# Minibinder variants against a translation elongation factor-like protein

The target was a translation elongation factor-like protein from unclassified Elusimicrobiota, possibly a single domain of it. Its site combined strands with two loop stretches, offering aromatic and aliphatic side chains, several histidines and exposed backbone.

Target sequence: MTTKKDKNDANKKAGKPAGDLPRTPIADITPEQQIVGATFLGKVSHYFSHLHVFGVPLEAPLAVGDTIRVKGHTTDLTQKVEHMQVDHLSVQSAAPGETAAVQVADKVRPGDAVYKV

Starting minibinder, 64 residues: QYGNSFFDRPNPADEDMESMRQVYLEMEGSGKPFTERQRRFYEFLRRRIAAWKKRLRRRRLAAQ

Modelled complex:
């Protein structure tokens, strides 16, 4: 007898509600994630802990040499983008709508907010 | 040929392979057509995941 348990862990509650993602982003970010005056780039979608890389679907342009800050409940780091890839190829810049893979010096978590500062 | 892809390491750790598999599933479920670059990345992920599943199976068999 299968109990239907949903799902998904269901609980991802908010898995991807149509209403709030990639929109005016500041309202969906906790106060500790907000950075006044910085350009919001997107939220971390994946983290590769042994590769030291995170992915971020971009909502604004990002280039090698830019400085980013990643903020979340347990995360606050600032670093220069030294190496970035899109679709597993090294690039010097990435556009909104692309997902950038960015090498990072410390751990980040999915859902952390990423800013260009 | 494309030199230093972050994902091109031999035998990535299981935790990173799980994250690659989630990327693969998100690409598959997106419903958008792939660019040629995206299609090549999707096929790269598929091959890496298949190889990883073989290693997991071998590891499990070797433990018993």

All structures and shifts in binding were computed, not measured.

The binder met the site with an N-terminal loop and two helices. Helix 1 lay along target residues H46 to L51, helix 2 faced target D87 to L89, and the loop reached both regions. Each variant was compared with its parent, the best design at that point, and changes were carried forward only where stated. Changed positions always belong to the binder.

## Variant 1

The binder's loop took F to N at position 7 and R to T at position 9. F7 had rested against target F48 and L51, and R9 against target L51.

For binding to the target, the pair was predicted to be highly detrimental. The variant could not be placed reliably. Replacing a ring on a hydrophobic patch with a small amide was a plausible cause, though the changes were not separated.

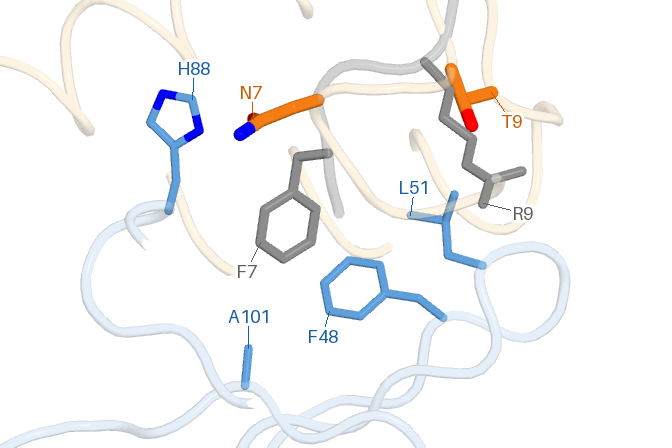
F to N at position 7 and R to T at position 9, overlaid on the parent's pose near target F48 and L51, with old side chains gray, new ones orange and target residues blue. Here and below, any dashes link polar atoms that lie close in one sampled model; the text goes by what most predictions agree on, which may be fewer bonds.

## Variant 2

This variant combined S to A at position 5 with F to M at position 41. Loop residue S5 had hydrogen-bonded to target H88, while F41 in helix 2 lay against target D87 and H88.

The predicted verdict was that binding worsened. M41 kept the same neighbours, but A5 only grazed target Q85. Losing the hydroxyl, the ring or both may have loosened the fit around target H88.

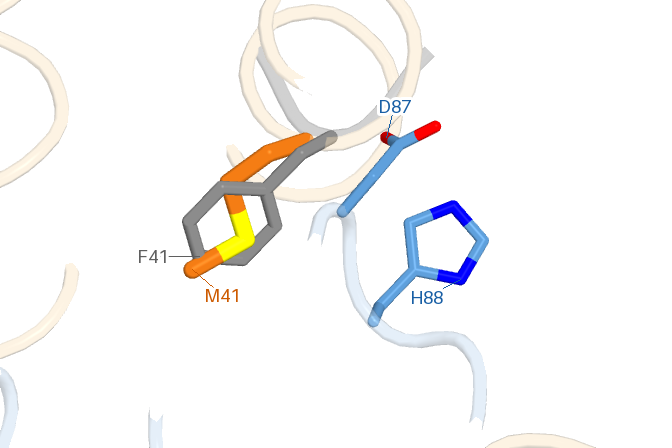
F to M at position 41 beside target D87 and H88, with the parent overlaid on the variant's pose.

## Variant 3

The change was A to G at position 13, a loop residue that had touched target H50.

Basically, it left predicted binding about where it was. G13 made no lasting contact and binder S19 lost its hydrogen bond to the target Y47 backbone, while binder P12 settled against target L51. The methyl group seemed dispensable, or its loss was offset.

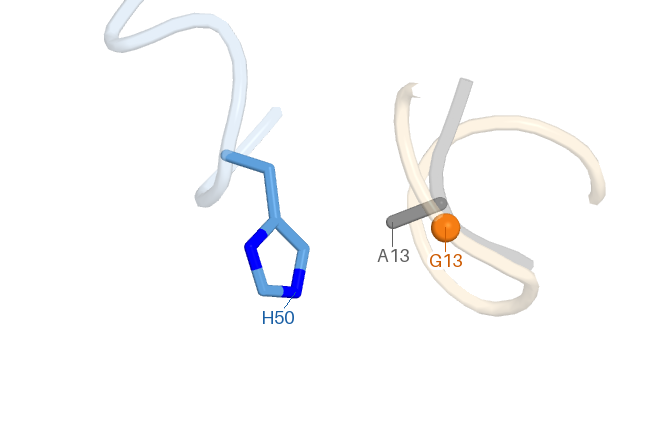
A to G at position 13 beside target H50.

## Variant 4

R to Q at position 9 came with F to Y at position 41. R9 had contacted target L51, and F41 target D87 and H88.

The binder bearing both was predicted to engage the target more tightly than the parent did, and it became the new parent. Q9 and Y41 kept those contacts. Elsewhere, hydrogen bonds formed from binder S5 to target Q85 and from binder D8 to target H88, and binder R37 gained a salt bridge with target D87. The interface may have settled more favorably, but neither change could be credited alone.

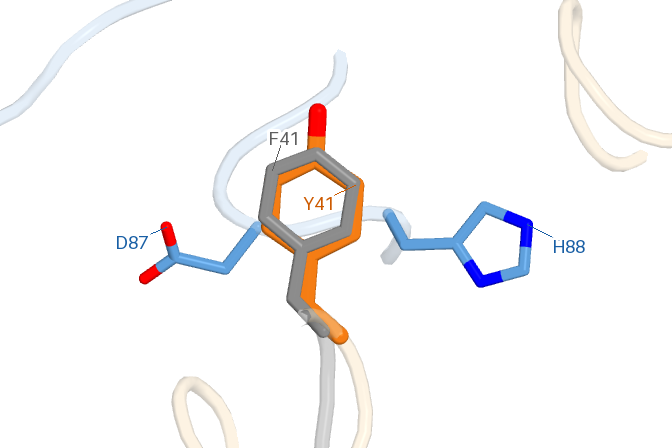
F to Y at position 41 beside target D87 and H88.

## Variant 5

Helix 2 took R to H at position 40 and Y to F at position 41. R40 had no consistent partner, while Y41 lay against target D87 and H88.

For modelled binding, the pair was roughly neutral. H40 stayed off the target and F41 kept the ring's contacts. The hydrogen bonds from binder S5 to target Q85 and binder D8 to target H88 disappeared, suggesting that neither they nor the tyrosine hydroxyl were essential.

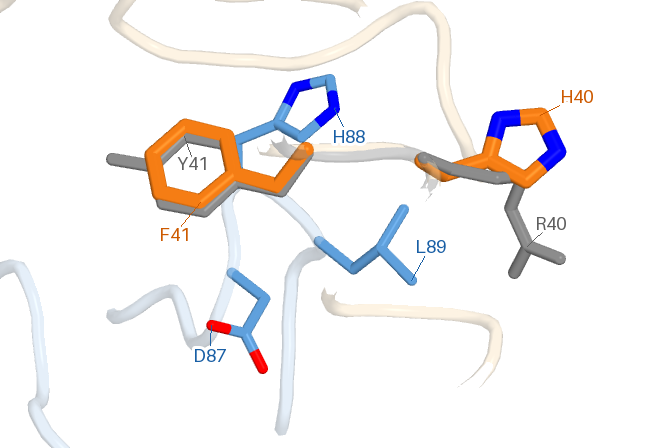
R to H at position 40 and Y to F at position 41 near target D87, H88 and L89.

## Variant 6

E to D at position 15 shortened a helix 1 side chain that had hydrogen-bonded to target S49.

The computed verdict was weaker binding. D15 merely brushed target S49 and H50, and the bonds from binder S5 to target Q85 and binder D8 to target H88 were lost. Since the charge was unchanged, the longer reach of glutamate probably mattered.

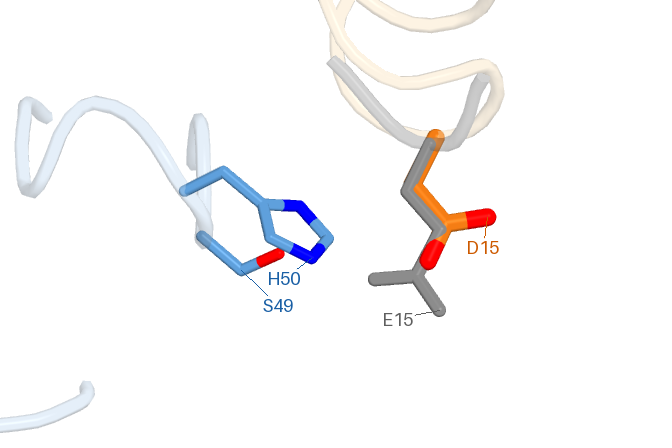
E to D at position 15 beside target S49 and H50.

## Variant 7

D to N at position 8 replaced a carboxylate with an amide. In the binder's loop, D8 had hydrogen-bonded to target H88.

This pushed predicted binding sharply downward. N8 found no stable partner, and binder S5 lost its bond to target Q85. Both bonds had vanished harmlessly in variant 5, so contacts alone did not explain the drop. The negative charge itself may have mattered.

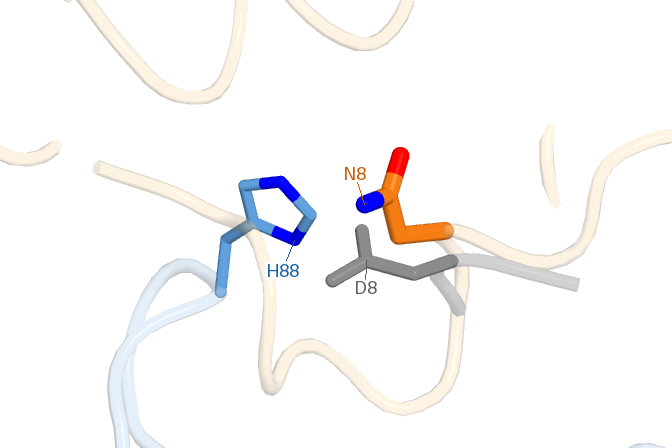
D to N at position 8 beside target H88.

## Variant 8

The loop took F to L at positions 6 and 7. F6 had nestled among target V53, H83, Q85, A101 and Q103, with a backbone hydrogen bond to Q85. In this parent, F7 touched target F48, L51, H88 and A101.

The binder bearing both leucines was expected to hold the target far less tightly than the parent did. L6 kept the backbone bond and most neighbours, trading target H83 for V102, while L7 retained only target F48. Binder D8 also let go of target H88. Leucine apparently could not replace a broad, flat ring at one or both positions.

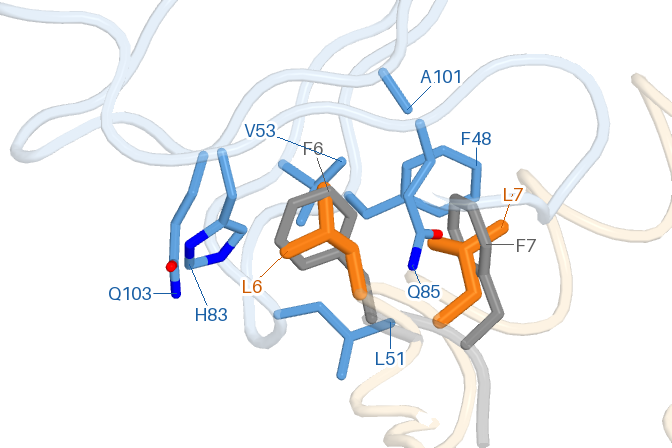
F to L at positions 6 and 7 among target F48, L51, V53, H83, Q85, A101 and Q103.

## Variant 9

Helix 1 took D to L at position 16 and V to L at position 23. D16 had hydrogen-bonded to the backbone of target S49, H50 and L51 and leaned on F48, H50 and L51. V23 had touched target H46.

For predicted binding, these changes were severely detrimental, and no dependable pose emerged. A carboxylate can accept hydrogen bonds from a loop's backbone amides, whereas a leucine side chain cannot. That was a likely cause, though extra bulk at position 23 could have contributed.

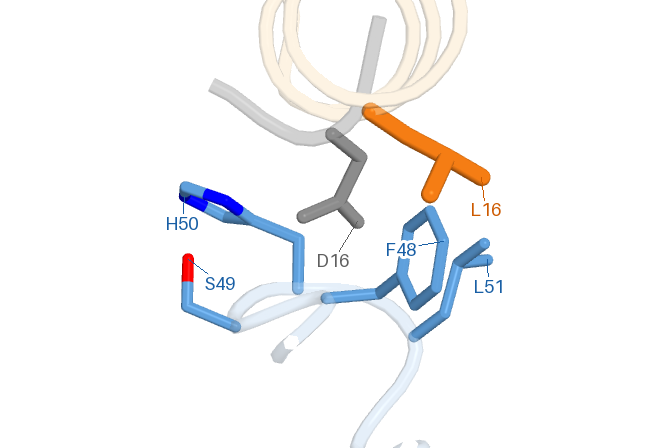
D to L at position 16, overlaid on the parent's pose near target F48, S49, H50 and L51.

## Variant 10

The change was R to Y at position 40, in helix 2, where arginine had made no persistent target contact.

The verdict on modelled binding was that it worsened. Y40 reached target H88, but binder D8 lost its bond to that histidine and binder R37 lost its salt bridge with target D87. The added ring may have crowded an already occupied region.

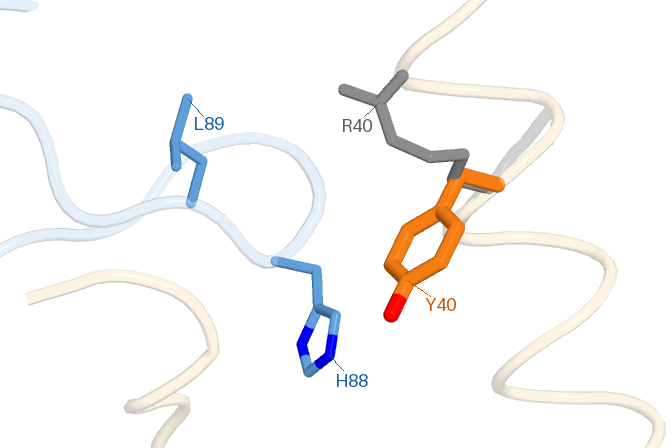
R to Y at position 40 near target H88 and L89.

## Variant 11

S to T at position 19 added a methyl group in helix 1. S19 had touched target F48 and hydrogen-bonded to the backbone of target Y47.

In short, the change pushed predicted binding upward, and it was carried forward with Q9 and Y41. T19 lay against target H46 and F48 without the hydrogen bond. Fuller packing against those rings probably outweighed the lost polar contact.

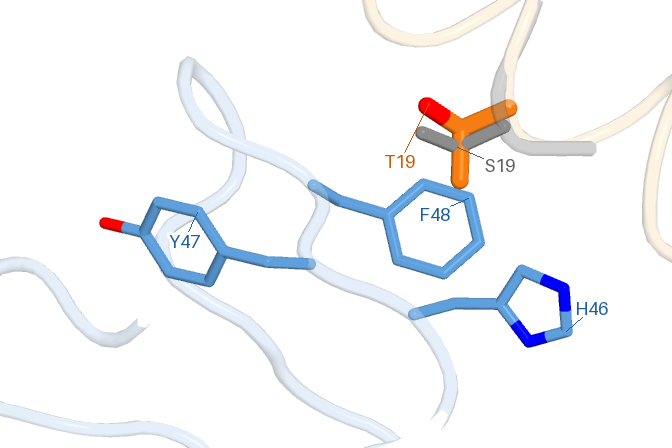
S to T at position 19 beside target H46, Y47 and F48.

## Variant 12

D to G at position 8 was paired with E to I at position 26. D8 had hydrogen-bonded to target H88, and E26 in helix 1 to target H46.

The resulting binder was predicted to engage the target much more weakly than the parent did, and its placement was uncertain. Each change removed an acid facing a histidine, so either or both could have been responsible.

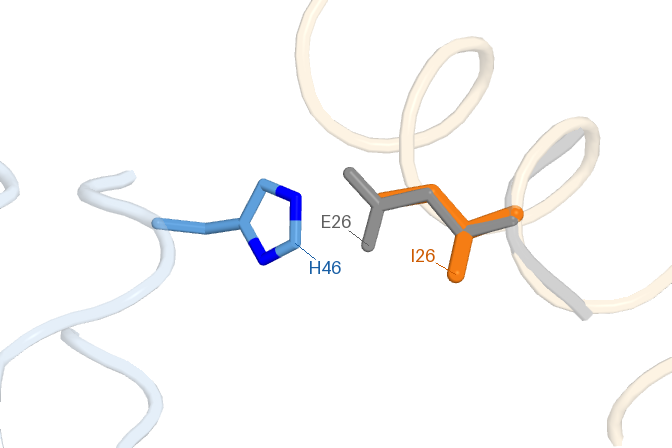
E to I at position 26, overlaid on the parent's pose near target H46.

## Variant 13

This variant carried E to K at position 28 and Y to F at position 41. E28 in helix 1 had no regular target contact, and Y41 lay against target D87 and H88.

For binding, the combination was computed to be about neutral. K28 stayed off the target and F41 kept the same neighbours, again suggesting that either ring served. Binder R37 lost its salt bridges with target D87 and E98 at no evident net cost.

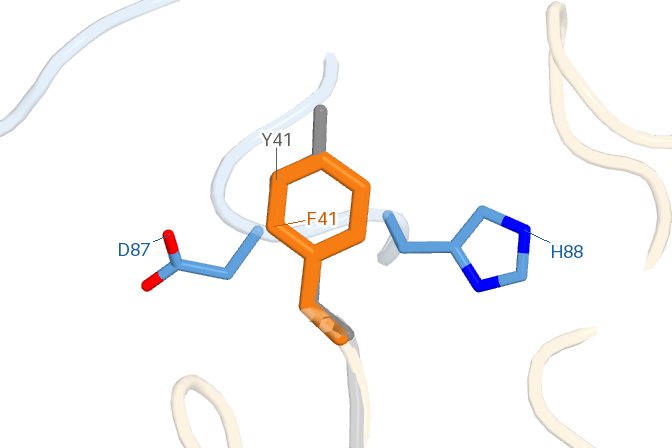
Y to F at position 41 beside target D87 and H88.

## Variant 14

F to R at position 6 accompanied E to L at position 26. F6 had occupied the patch formed by target V53, H83, Q85, A101 and Q103, and E26 had bonded to target H46.

The predicted verdict was much worse binding, with no trustworthy pose. Placing a charge on a partly hydrophobic patch was probably costly, but so might have been the loss of the glutamate.

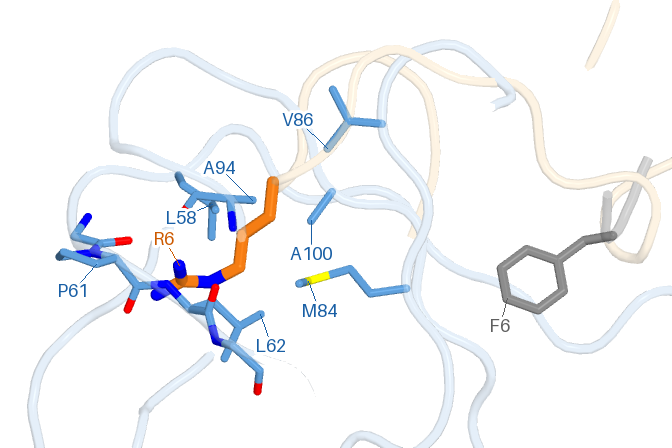
F to R at position 6, overlaid on the parent's pose, with target residues including L58, L62, M84 and V86.

## Variant 15

The change was R to L at position 37, in helix 2. R37 had lain along target D87 and L89 and formed salt bridges with target D87 and E98.

Basically, this moved expected binding downward. L37 kept the packing but could not pair with the acids. Variant 13 had lost those bridges without penalty while keeping arginine, so a nearby positive charge may have mattered more than any fixed pairing.

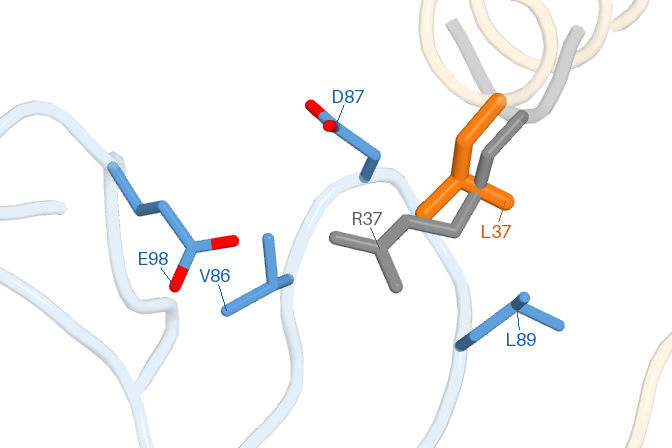
R to L at position 37 near target V86, D87, L89 and E98.

## Variant 16

Helix 1 took E to K at position 15 and V to T at position 23. E15 had bonded to target S49 and touched target H50, while V23 rested on target H46.

The binder bearing these changes was modelled as engaging far less tightly than the parent, and its position could not be established. Charge reversal at position 15, added polarity at position 23 or both may have unseated the helix.

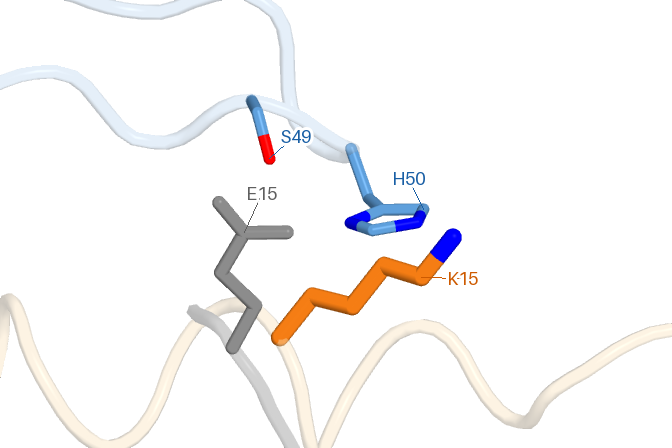
E to K at position 15, overlaid on the parent's pose near target S49 and H50.

## Variant 17

E to F at position 26 replaced the glutamate that had hydrogen-bonded to target H46.

For predicted binding, this single change was strongly detrimental. F26 made no sustained contact, and binder S5, D8 and D16 lost their respective links to target Q85, H88 and the packing surface of L51. The glutamate probably helped hold the whole binder in register, consistent with the variants carrying isoleucine or leucine here.

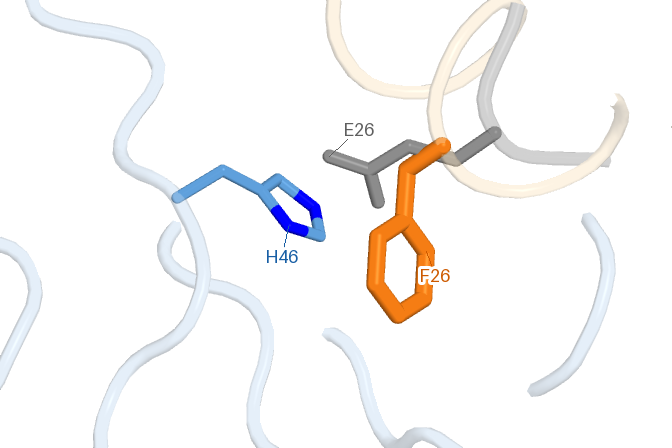
E to F at position 26 beside target H46.

## Variant 18

M to V at position 20 came with Q to R at position 38. M20 in helix 1 had pressed against target F48, and Q38 in helix 2 had only skimmed target D87.

The computed verdict was a large loss of binding. V20 still touched target F48, and R38 gained packing and a salt bridge with target D87. However, binder R37 lost its own bridge to that acid, and binder S5 and D8 lost their bonds to target Q85 and H88, respectively. Valine may have fitted poorly, or the arginines may have competed.

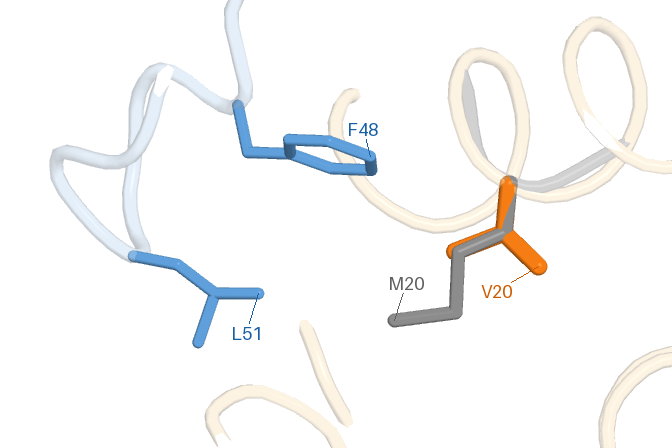
M to V at position 20 near target F48 and L51.

## Variant 19

The change was Y to F at position 2. This loop residue had touched target L89 in the starting design but had no stable contact in the parent.

In effect, predicted binding did not move, and the parent was retained. F2 also stayed free of the target, so the hydroxyl probably had little to contribute.

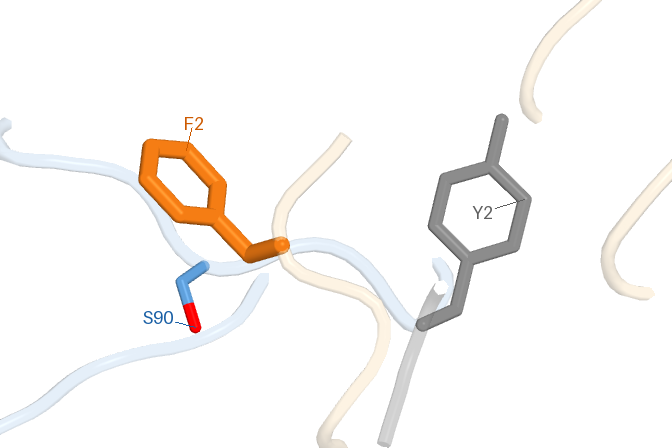
Y to F at position 2 near target S90, with the parent overlaid on the variant's pose.

## The best design and what the target favored

Variant 11 was the best overall, carrying R to Q at position 9, S to T at position 19 and F to Y at position 41. It was predicted to bind far better than the starting design, with a confidently modelled interface.

Final sequence: QYGNSFFDQPNPADEDMETMRQVYLEMEGSGKPFTERQRRYYEFLRRRIAAWKKRLRRRRLAAQ

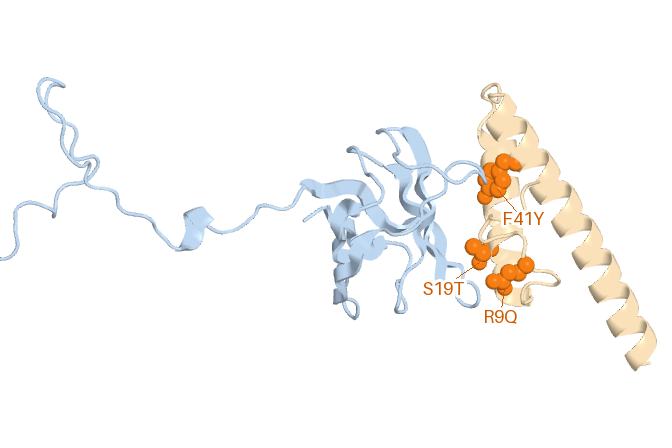
The final complex, with the target pale blue, the binder pale orange and side chains that differ from the start as orange spheres.

In the binder's loop, the predictions favored keeping the aromatic pair F6 and F7, the first over target V53 and A101 and the second over target F48 and L51. They also favored an acid at position 8 near target H88, where even the matching amide fared badly.

Along helix 1, they favored a full-length glutamate at position 15 for target S49, threonine at position 19 against target H46 and F48, and glutamate at position 26 for target H46. Paired changes gave less direct support for D16 against the target's loop backbone and for nonpolar M20 and V23. In helix 2, they favored arginine at position 37 near target D87 and E98, and accepted either F or Y at position 41.

The changes tried at binder positions 2, 13 and 28 were tolerated. The predictions argued against removing, shortening or reversing the interface acids, replacing the loop's phenylalanines, or adding tyrosine at position 40. A new contact was not enough to raise predicted binding when established ones were disturbed.